Side-chain swaps in a nanobody against a Peptoniphilus cupin protein

The target is a cupin domain-containing protein from Peptoniphilus.

Target sequence: MKNLDEGKIIDIKSFLDYKEGEITNLELANNDGLKLIMMAFDKETGLKPHAAPGDTLLLALEGKAKILVGDNEFIISEGEEIVLIMGIIHNVTSQGKFKMLLILEKEN

Starting nanobody, numbered sequentially along the chain: EVKLVESGGGLVQPGGSLRLSCAASGSINDFYLMGWYRQTPGKQRDLVADILFGVITDYGDSVKGRFTISRDNTKNTVYLQMNSLKPEDTAVYYCYGKDANNREYWGQGTQVTVSS

Modelled complex:
């Protein structure tokens, strides 16, 4: 783990700030098996439709986002998760300010 | 036909800097992943840096702190700023990208030579 305080109770979303009109991120872990990234979306920001680069767990930490997965539309809120299998076309669009944690499994 | 075209390679002295550019030619698609690999003769291509979603960066251990990847999403162009260059950085540098359908694209490569 990196970029977090160790050995005490923390609120990890406090370690990454929003930036006006942008998406910011903080790398928490990156090894041969997986990448762990926190992302902060200012209002009216998002990721364009794309294929998942590997199996991905998306955990909403704060706020809400709209997620299109194929033809299905979801609203994800704080404390909810979605699993995106490798190759699935999806996007993410913030609904107000939004923070999420990504666990990306790397393909061997 | 979409092609990735590198530029900015060349000869530089140790401690010097170079900036590589890579642009998509042909139809413009959003590449959700763009980056750079490098290869020396007889070895596999190694990750130098990539940028996911235009925001999430990853670096090879040997270049961390010296190289910076950035992307202009309006032009499907990725840049590699290479500072504090060492002879060990001598290689052919290949641009790499994945489009929205996970199709992979490779450039022709550009030579970077770090020598006195």
């Amino acid at each position: 783990m990196k970029n977090l305080d160790e050995g005490k109770i923390i609120d990890i979303k406090s370690f990454l700030d929003y930036k006006e009109g942008e998406i910011t991120n903080l790398e928490l872990a990156n090894n041969d098996g997986l990448k762990l990234i926190m992302m902060a979306f200012d209002k009216e920001t998002g990721l364009k439709p794309h294929a998942a680069p590997g199996d991905t767990l998306l955990l909403a930490l704060e706020g809400k986002a709209k997620i299109l997965v194929g033809d299905n539309e979801f609203i994800i809120s704080e404390g909810e998760e979605i699993v995106l299998i490798m190759g699935i076309i999806h996007n993410v669009t913030s609904q107000g300010k939004f923070k999420m944690l990504l666990i990306l499994e790397k393909e061997n | 036909e979409v092609k990735l075209v590198e530029s900015g390679g060349g000869l530089v002295q140790p401690g010097g800097s170079l900036r590589l550019s890579c642009a998509a030619s042909g139809s413009i698609n959003d590449f959700y992943l763009m980056g750079w690999y490098r290869q020396t003769p007889g070895k596999q291509r190694d990750l130098v840096a990539d940028i996911l979603f235009g925001v999430i960066t990853d670096y090879g251990d040997s270049v961390k702190g010296r190289f910076t990847i950035s992307r202009d999403n309006t032009k499907n162009t990725v840049y590699l700023q290479m500072n504090s260059l060492k002879p060990e950085d001598t290689a052919v540098y290949y641009c790499y990208g994945k489009d929205a359908n996970n199709r992979e694209y490779w450039g022709q490569g550009t030579q970077v030579t770090v020598s006195s």

All structures and effects below come from predicting and comparing complexes by computer, not from measurement.

Variant 1 is Tyr32Arg/Val55Met/Asp58Ala, and predicted affinity falls below that of the starting nanobody. Before the swaps, binder Tyr32 rests against target His50, Val55 makes a backbone hydrogen bond to target Asn25, and Asp58 has a hydrogen bond to target Asn30 and a salt bridge to target Lys35. The variant cannot be placed reliably on the target. Alanine can make neither of aspartate's polar contacts, a plausible cost, though the three swaps cannot be separated.

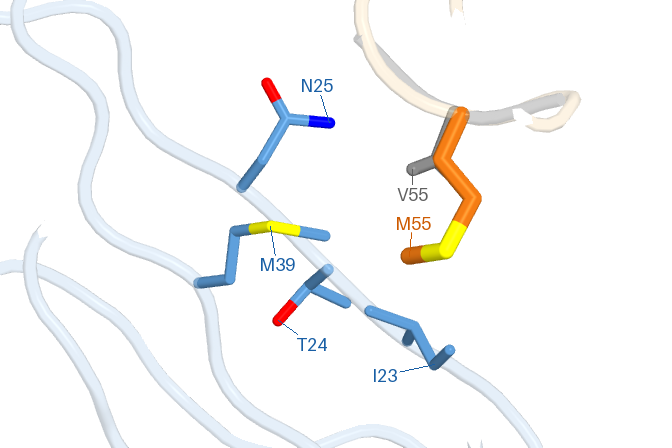
Val55Met overlaid on the parent's pose near target Ile23 and Asn25, with the old side chain gray, the new one orange and target residues blue. These views use one predicted model apiece and draw its polar contacts as dashes; the text counts only contacts that most of the models share.

Variant 2, Ile56Phe, is predicted to weaken binding. The binder's Ile56, in CDR2, sits against target Asn25, Ile37 and Met39. No dependable pose emerges with phenylalanine, which suggests that this largely hydrophobic patch has too little room for a rigid ring.

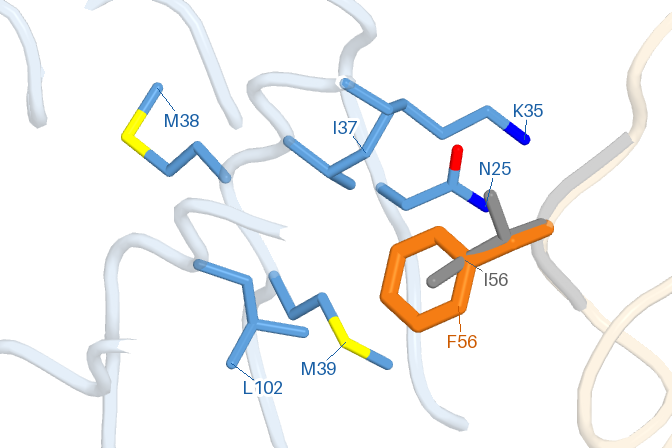
Ile56Phe overlaid on the parent's pose, beside target Asn25, Ile37 and Met39.

With variant 3, Tyr32Arg/Leu52Val/Asn102Leu, predicted affinity is lower. In the parent sequence, Tyr32 contacts target His50, Leu52 grazes target Leu104, and Asn102 in CDR3 lies against target Ala51. Trading an aromatic ring for a flexible, charged arginine may spoil the first contact, but the new complex is too uncertain to tell.

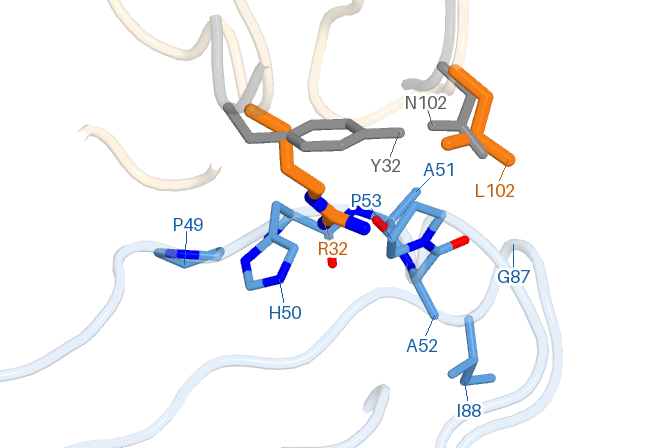
Tyr32Arg and Asn102Leu overlaid on the parent's pose, near target His50, Ala51 and Pro53.

Variant 4 carries Leu52Val/Ile56Val/Asn102Ser, and predicted affinity falls. Each swap shortens a binder side chain, next to target Leu104, the target's Ile37 patch and target Ala51 respectively. Together they may remove too much packing, although there is no trustworthy pose to confirm it.

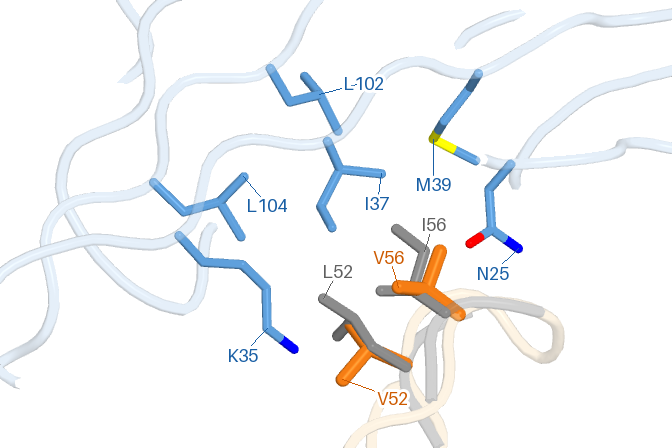
Ile56Val and Leu52Val overlaid on the parent's pose, with target Ile37, Met39 and Leu104.

Variant 5, Ile56Phe/Thr57Val/Asn102Lys, also has lower predicted affinity. Binder Thr57 only brushes target Glu27 and Lys35, while the lysine brings a long, charged chain to the position facing target Ala51. The new contacts are unresolved. Ile56Phe is unfavorable alone, so it could be enough to explain the result.

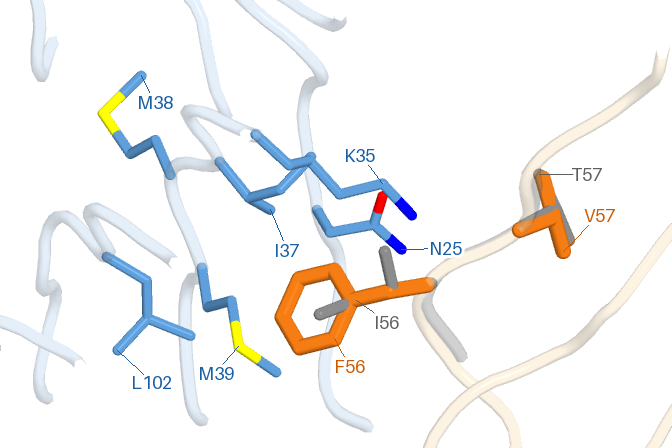
Ile56Phe and Thr57Val overlaid on the parent's pose, near target Asn25, Lys35 and Ile37.

Variant 6, Leu52Ile/Ile56Met/Ala100Phe, is predicted to weaken binding. Binder Ala100 forms a backbone-to-backbone hydrogen bond with target Ala51, so the chains run close together here. A phenyl ring might disturb that approach, but no convincing pose is found, and the two CDR2 swaps could also be responsible.

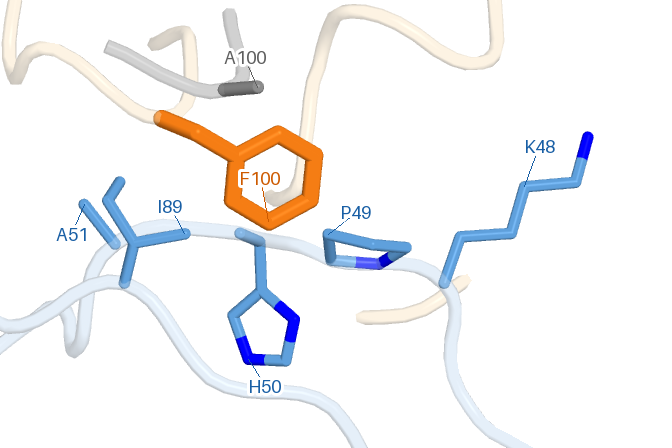
Ala100Phe overlaid on the parent's pose, beside target His50, Ala51 and Ile89.

Variant 7 is Phe53Trp/Thr57Ile/Asp58Glu, and predicted affinity rises. Binder Phe53 contacts target Leu47 and His50. Tryptophan keeps both, reaches target Met39 and Leu102, and adds a hydrogen bond to target His50. Its larger ring system, which carries an NH, seems well suited to a hydrophobic surface with a histidine beside it.

Binder Glu58 keeps the bonds to target Asn30 and Lys35. It no longer packs against that lysine, but it also avoids aspartate's closeness to the like-charged target Glu27. Binder Ile57 has no lasting contact, and Ala100 now touches target His50. Tryptophan is an appealing explanation, but its share of the gain is not isolated. This variant becomes the parent sequence.

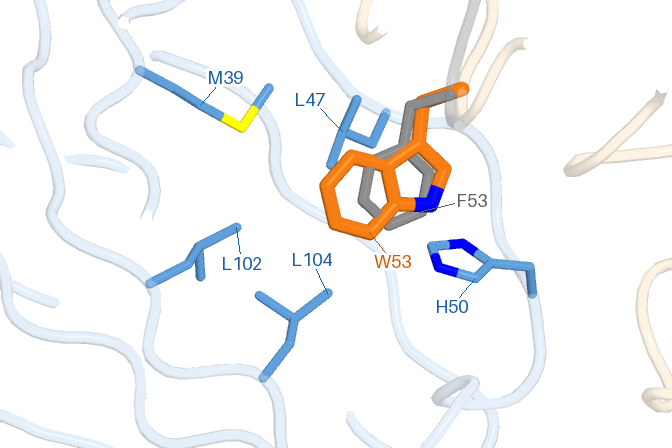
Phe53Trp with target Met39, Leu47, His50 and Leu102.

In variant 8, Trp53Arg, predicted affinity falls sharply. The swap removes the indole that spans target Met39, Leu47, His50 and Leu102, and the nanobody no longer has a well-defined placement. Arginine is also large and can donate hydrogen bonds, so the site probably needs a broad, uncharged ring surface as well.

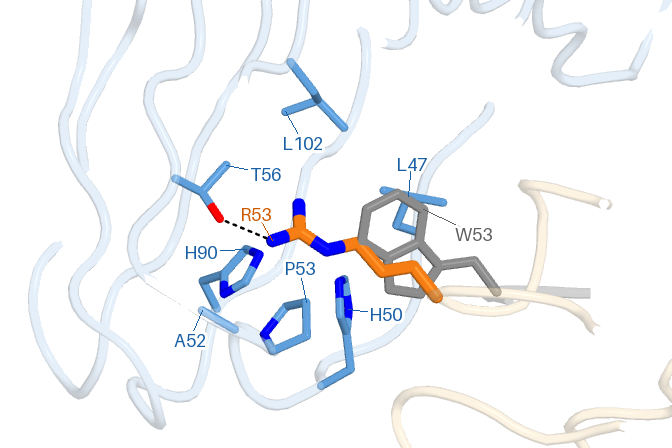
Trp53Arg with target Leu47, His50 and Leu102.

Variant 9, Trp53Ser/Ile56His/Asn102Phe, has much lower predicted affinity. Serine strips away the indole, and histidine puts a polar ring where isoleucine meets target Ile37 and Met39. Phenylalanine replaces an asparagine that, in this parent, hydrogen bonds to the backbone of target Ala52. With no reliable pose, the lost tryptophan is a likely contributor, given variant 8.

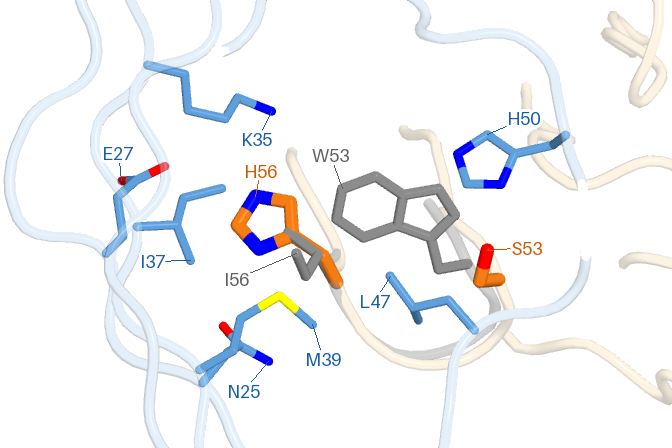
Trp53Ser and Ile56His overlaid on the parent's pose, near target Ile37, Met39, Leu47 and His50.

Variant 10, Asp30Tyr, is predicted to strengthen binding greatly. Binder Asp30, in CDR1, forms a salt bridge with target Lys48 in the starting complex but has no stable partner in the current parent. Tyrosine lies against both Lys48 and His50 of the target. An aromatic ring can cover a lysine's hydrocarbon stem and meet a histidine ring, so the gain probably comes from new packing at an idle position. Tyr30 joins the parent sequence.

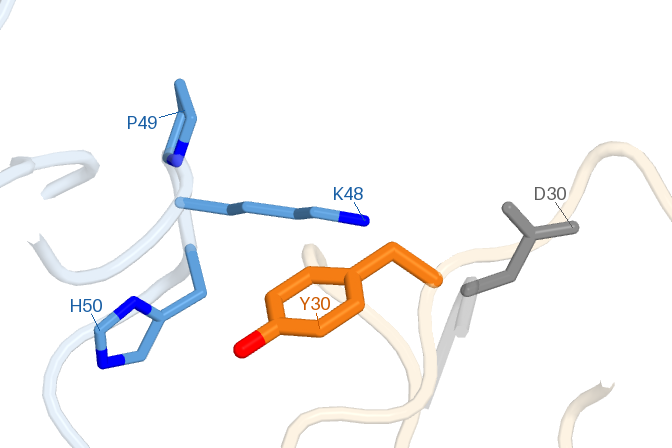
Asp30Tyr with target Lys48, Pro49 and His50.

Variant 11 is Leu52Pro, and predicted affinity falls steeply. Binder Leu52 makes only glancing contact with target Leu104, too little to explain the loss, and the variant's pose is uncertain. Proline restricts the backbone and lacks an amide hydrogen, so it may distort CDR2 right beside Trp53.

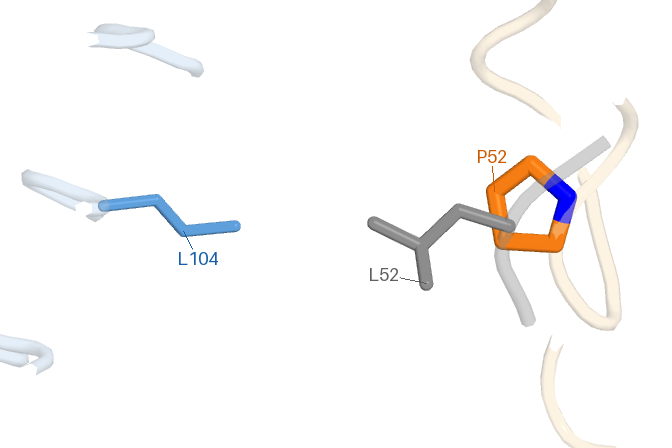
Leu52Pro overlaid on the parent's pose, next to target Leu104.

Variant 12, Asn101Tyr, leaves predicted affinity essentially unchanged. The binder's asparagine skims target Ala51 and Ile89, while tyrosine settles against that isoleucine. The added packing brings no clear benefit, and the contacts do not show why. The parent sequence keeps Asn101.

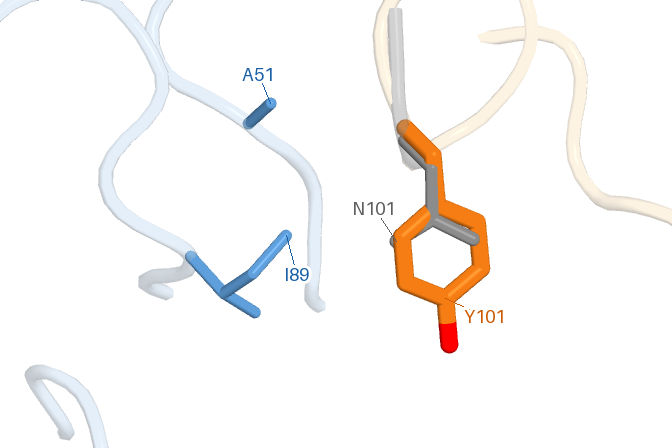
Asn101Tyr with target Ala51 and Ile89.

For variant 13, Tyr30Lys/Tyr32Phe/Ala100Gly, predicted affinity is far lower. All three parent residues touch target His50, with Tyr30 also on target Lys48 and Tyr32 on target Pro53. Lysine replaces a useful ring with a positive charge near another, phenylalanine drops a hydroxyl, and glycine removes a methyl group while loosening the backbone. Any of these could matter, and the new contacts cannot be established.

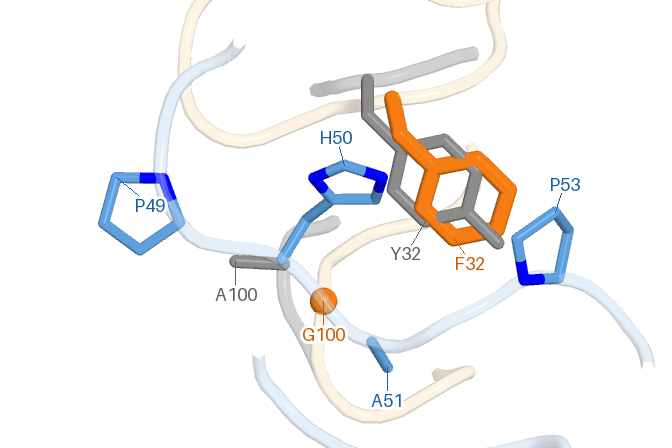
Ala100Gly and Tyr32Phe overlaid on the parent's pose, near target His50, Ala51 and Pro53.

With variant 14, Asn29Ser/Leu52Met/Ile56Val, predicted affinity is higher. Binder position 29 has no persistent contact before or after, Met52 loses leucine's faint touch on target Leu104, and Val56 covers the same target Asn25, Ile37 and Met39 as isoleucine. The binder's framework Lys64 also comes near target Lys2, a pairing of like charges. These contacts do not explain the gain, but valine evidently fits at position 56, despite its presence in variant 4. All three swaps enter the parent sequence.

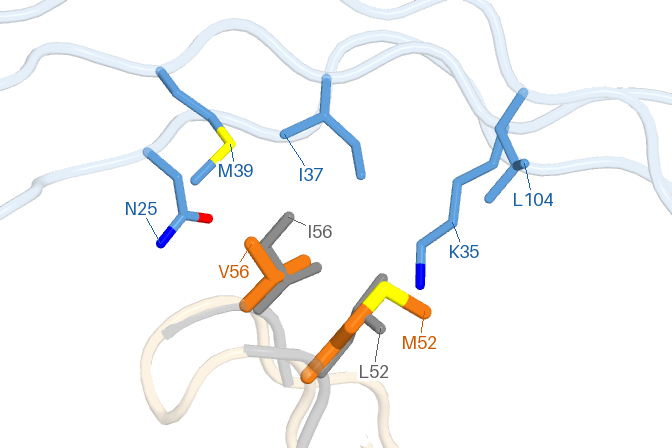
Ile56Val and Leu52Met with target Asn25, Ile37, Met39 and Leu104.

Variant 15, Tyr30Phe/Glu58Thr/Asn102His, is predicted to weaken binding substantially. Threonine cannot replace glutamate's salt bridge to target Lys35, histidine may not reproduce asparagine's hydrogen bond to target Ala52, and the ring beside target Lys48 loses its hydroxyl. Lost polar contacts are a reasonable guess, though there is no firm pose to check it against.

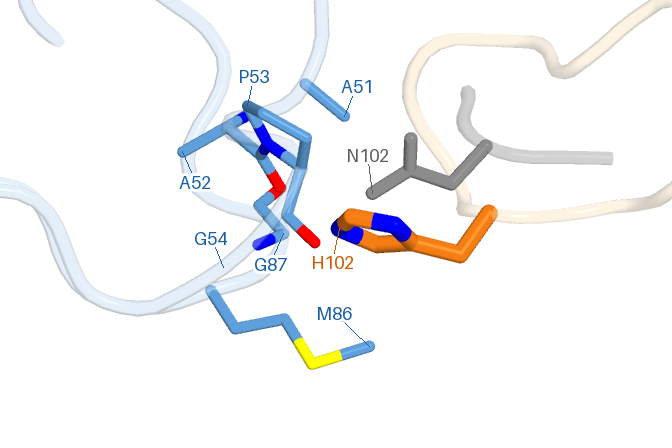
Asn102His overlaid on the parent's pose, beside target Ala51, Ala52 and Gly87.

Variant 16 is Tyr32His/Trp53Tyr/Glu58Asn, and predicted affinity falls a long way. The binder rings facing target His50 and Pro53 on one side, and target Met39, Leu47 and Leu102 on the other, both shrink. The charge paired with target Lys35 also disappears. The new arrangement is uncertain, and the loss may reflect several contacts weakening together.

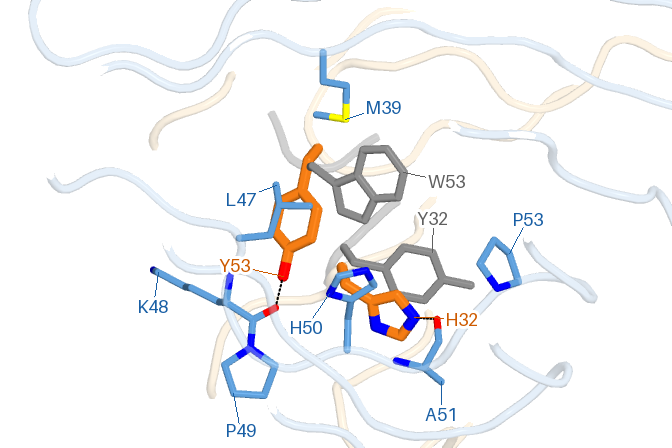
Trp53Tyr and Tyr32His with target Met39, Leu47, His50 and Pro53.

The best design overall is variant 14, which differs from the start by Asn29Ser/Asp30Tyr/Leu52Met/Phe53Trp/Ile56Val/Thr57Ile/Asp58Glu. Its predicted affinity is far higher than the starting nanobody's, and its interface is modelled with confidence.

Final sequence: EVKLVESGGGLVQPGGSLRLSCAASGSISYFYLMGWYRQTPGKQRDLVADIMWGVVIEYGDSVKGRFTISRDNTKNTVYLQMNSLKPEDTAVYYCYGKDANNREYWGQGTQVTVSS

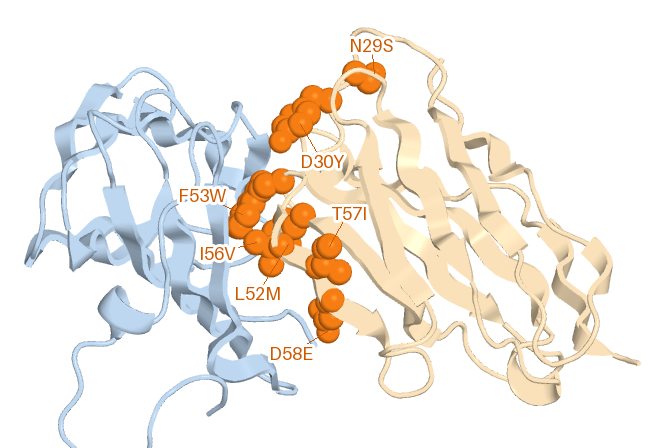
The whole final complex, with the target pale blue, the binder pale orange and side chains that differ from the start as orange spheres.

Against this target, the predictions favor a binder that gathers aromatic side chains around target Leu47, Lys48 and His50. Single swaps give the clearest support to tyrosine at binder position 30 and tryptophan at 53, which also reaches target Met39 and Leu102. Binder Tyr32 adds a ring against target His50 and Pro53. At binder position 56, a compact branched side chain, valine or isoleucine, suits target Ile37 and Met39.

The favored designs also keep an acidic residue at binder position 58 for target Lys35 and Asn30, backbone hydrogen bonds from Val55 and Ala100 to target Asn25 and Ala51, and Asn102 against the backbone of target Ala52. Those preferences are less certain, because these positions change only in combination with others. The predictions argue against arginine at binder position 53, phenylalanine at 56 and proline at 52, and more tentatively against removing the negative charge at 58.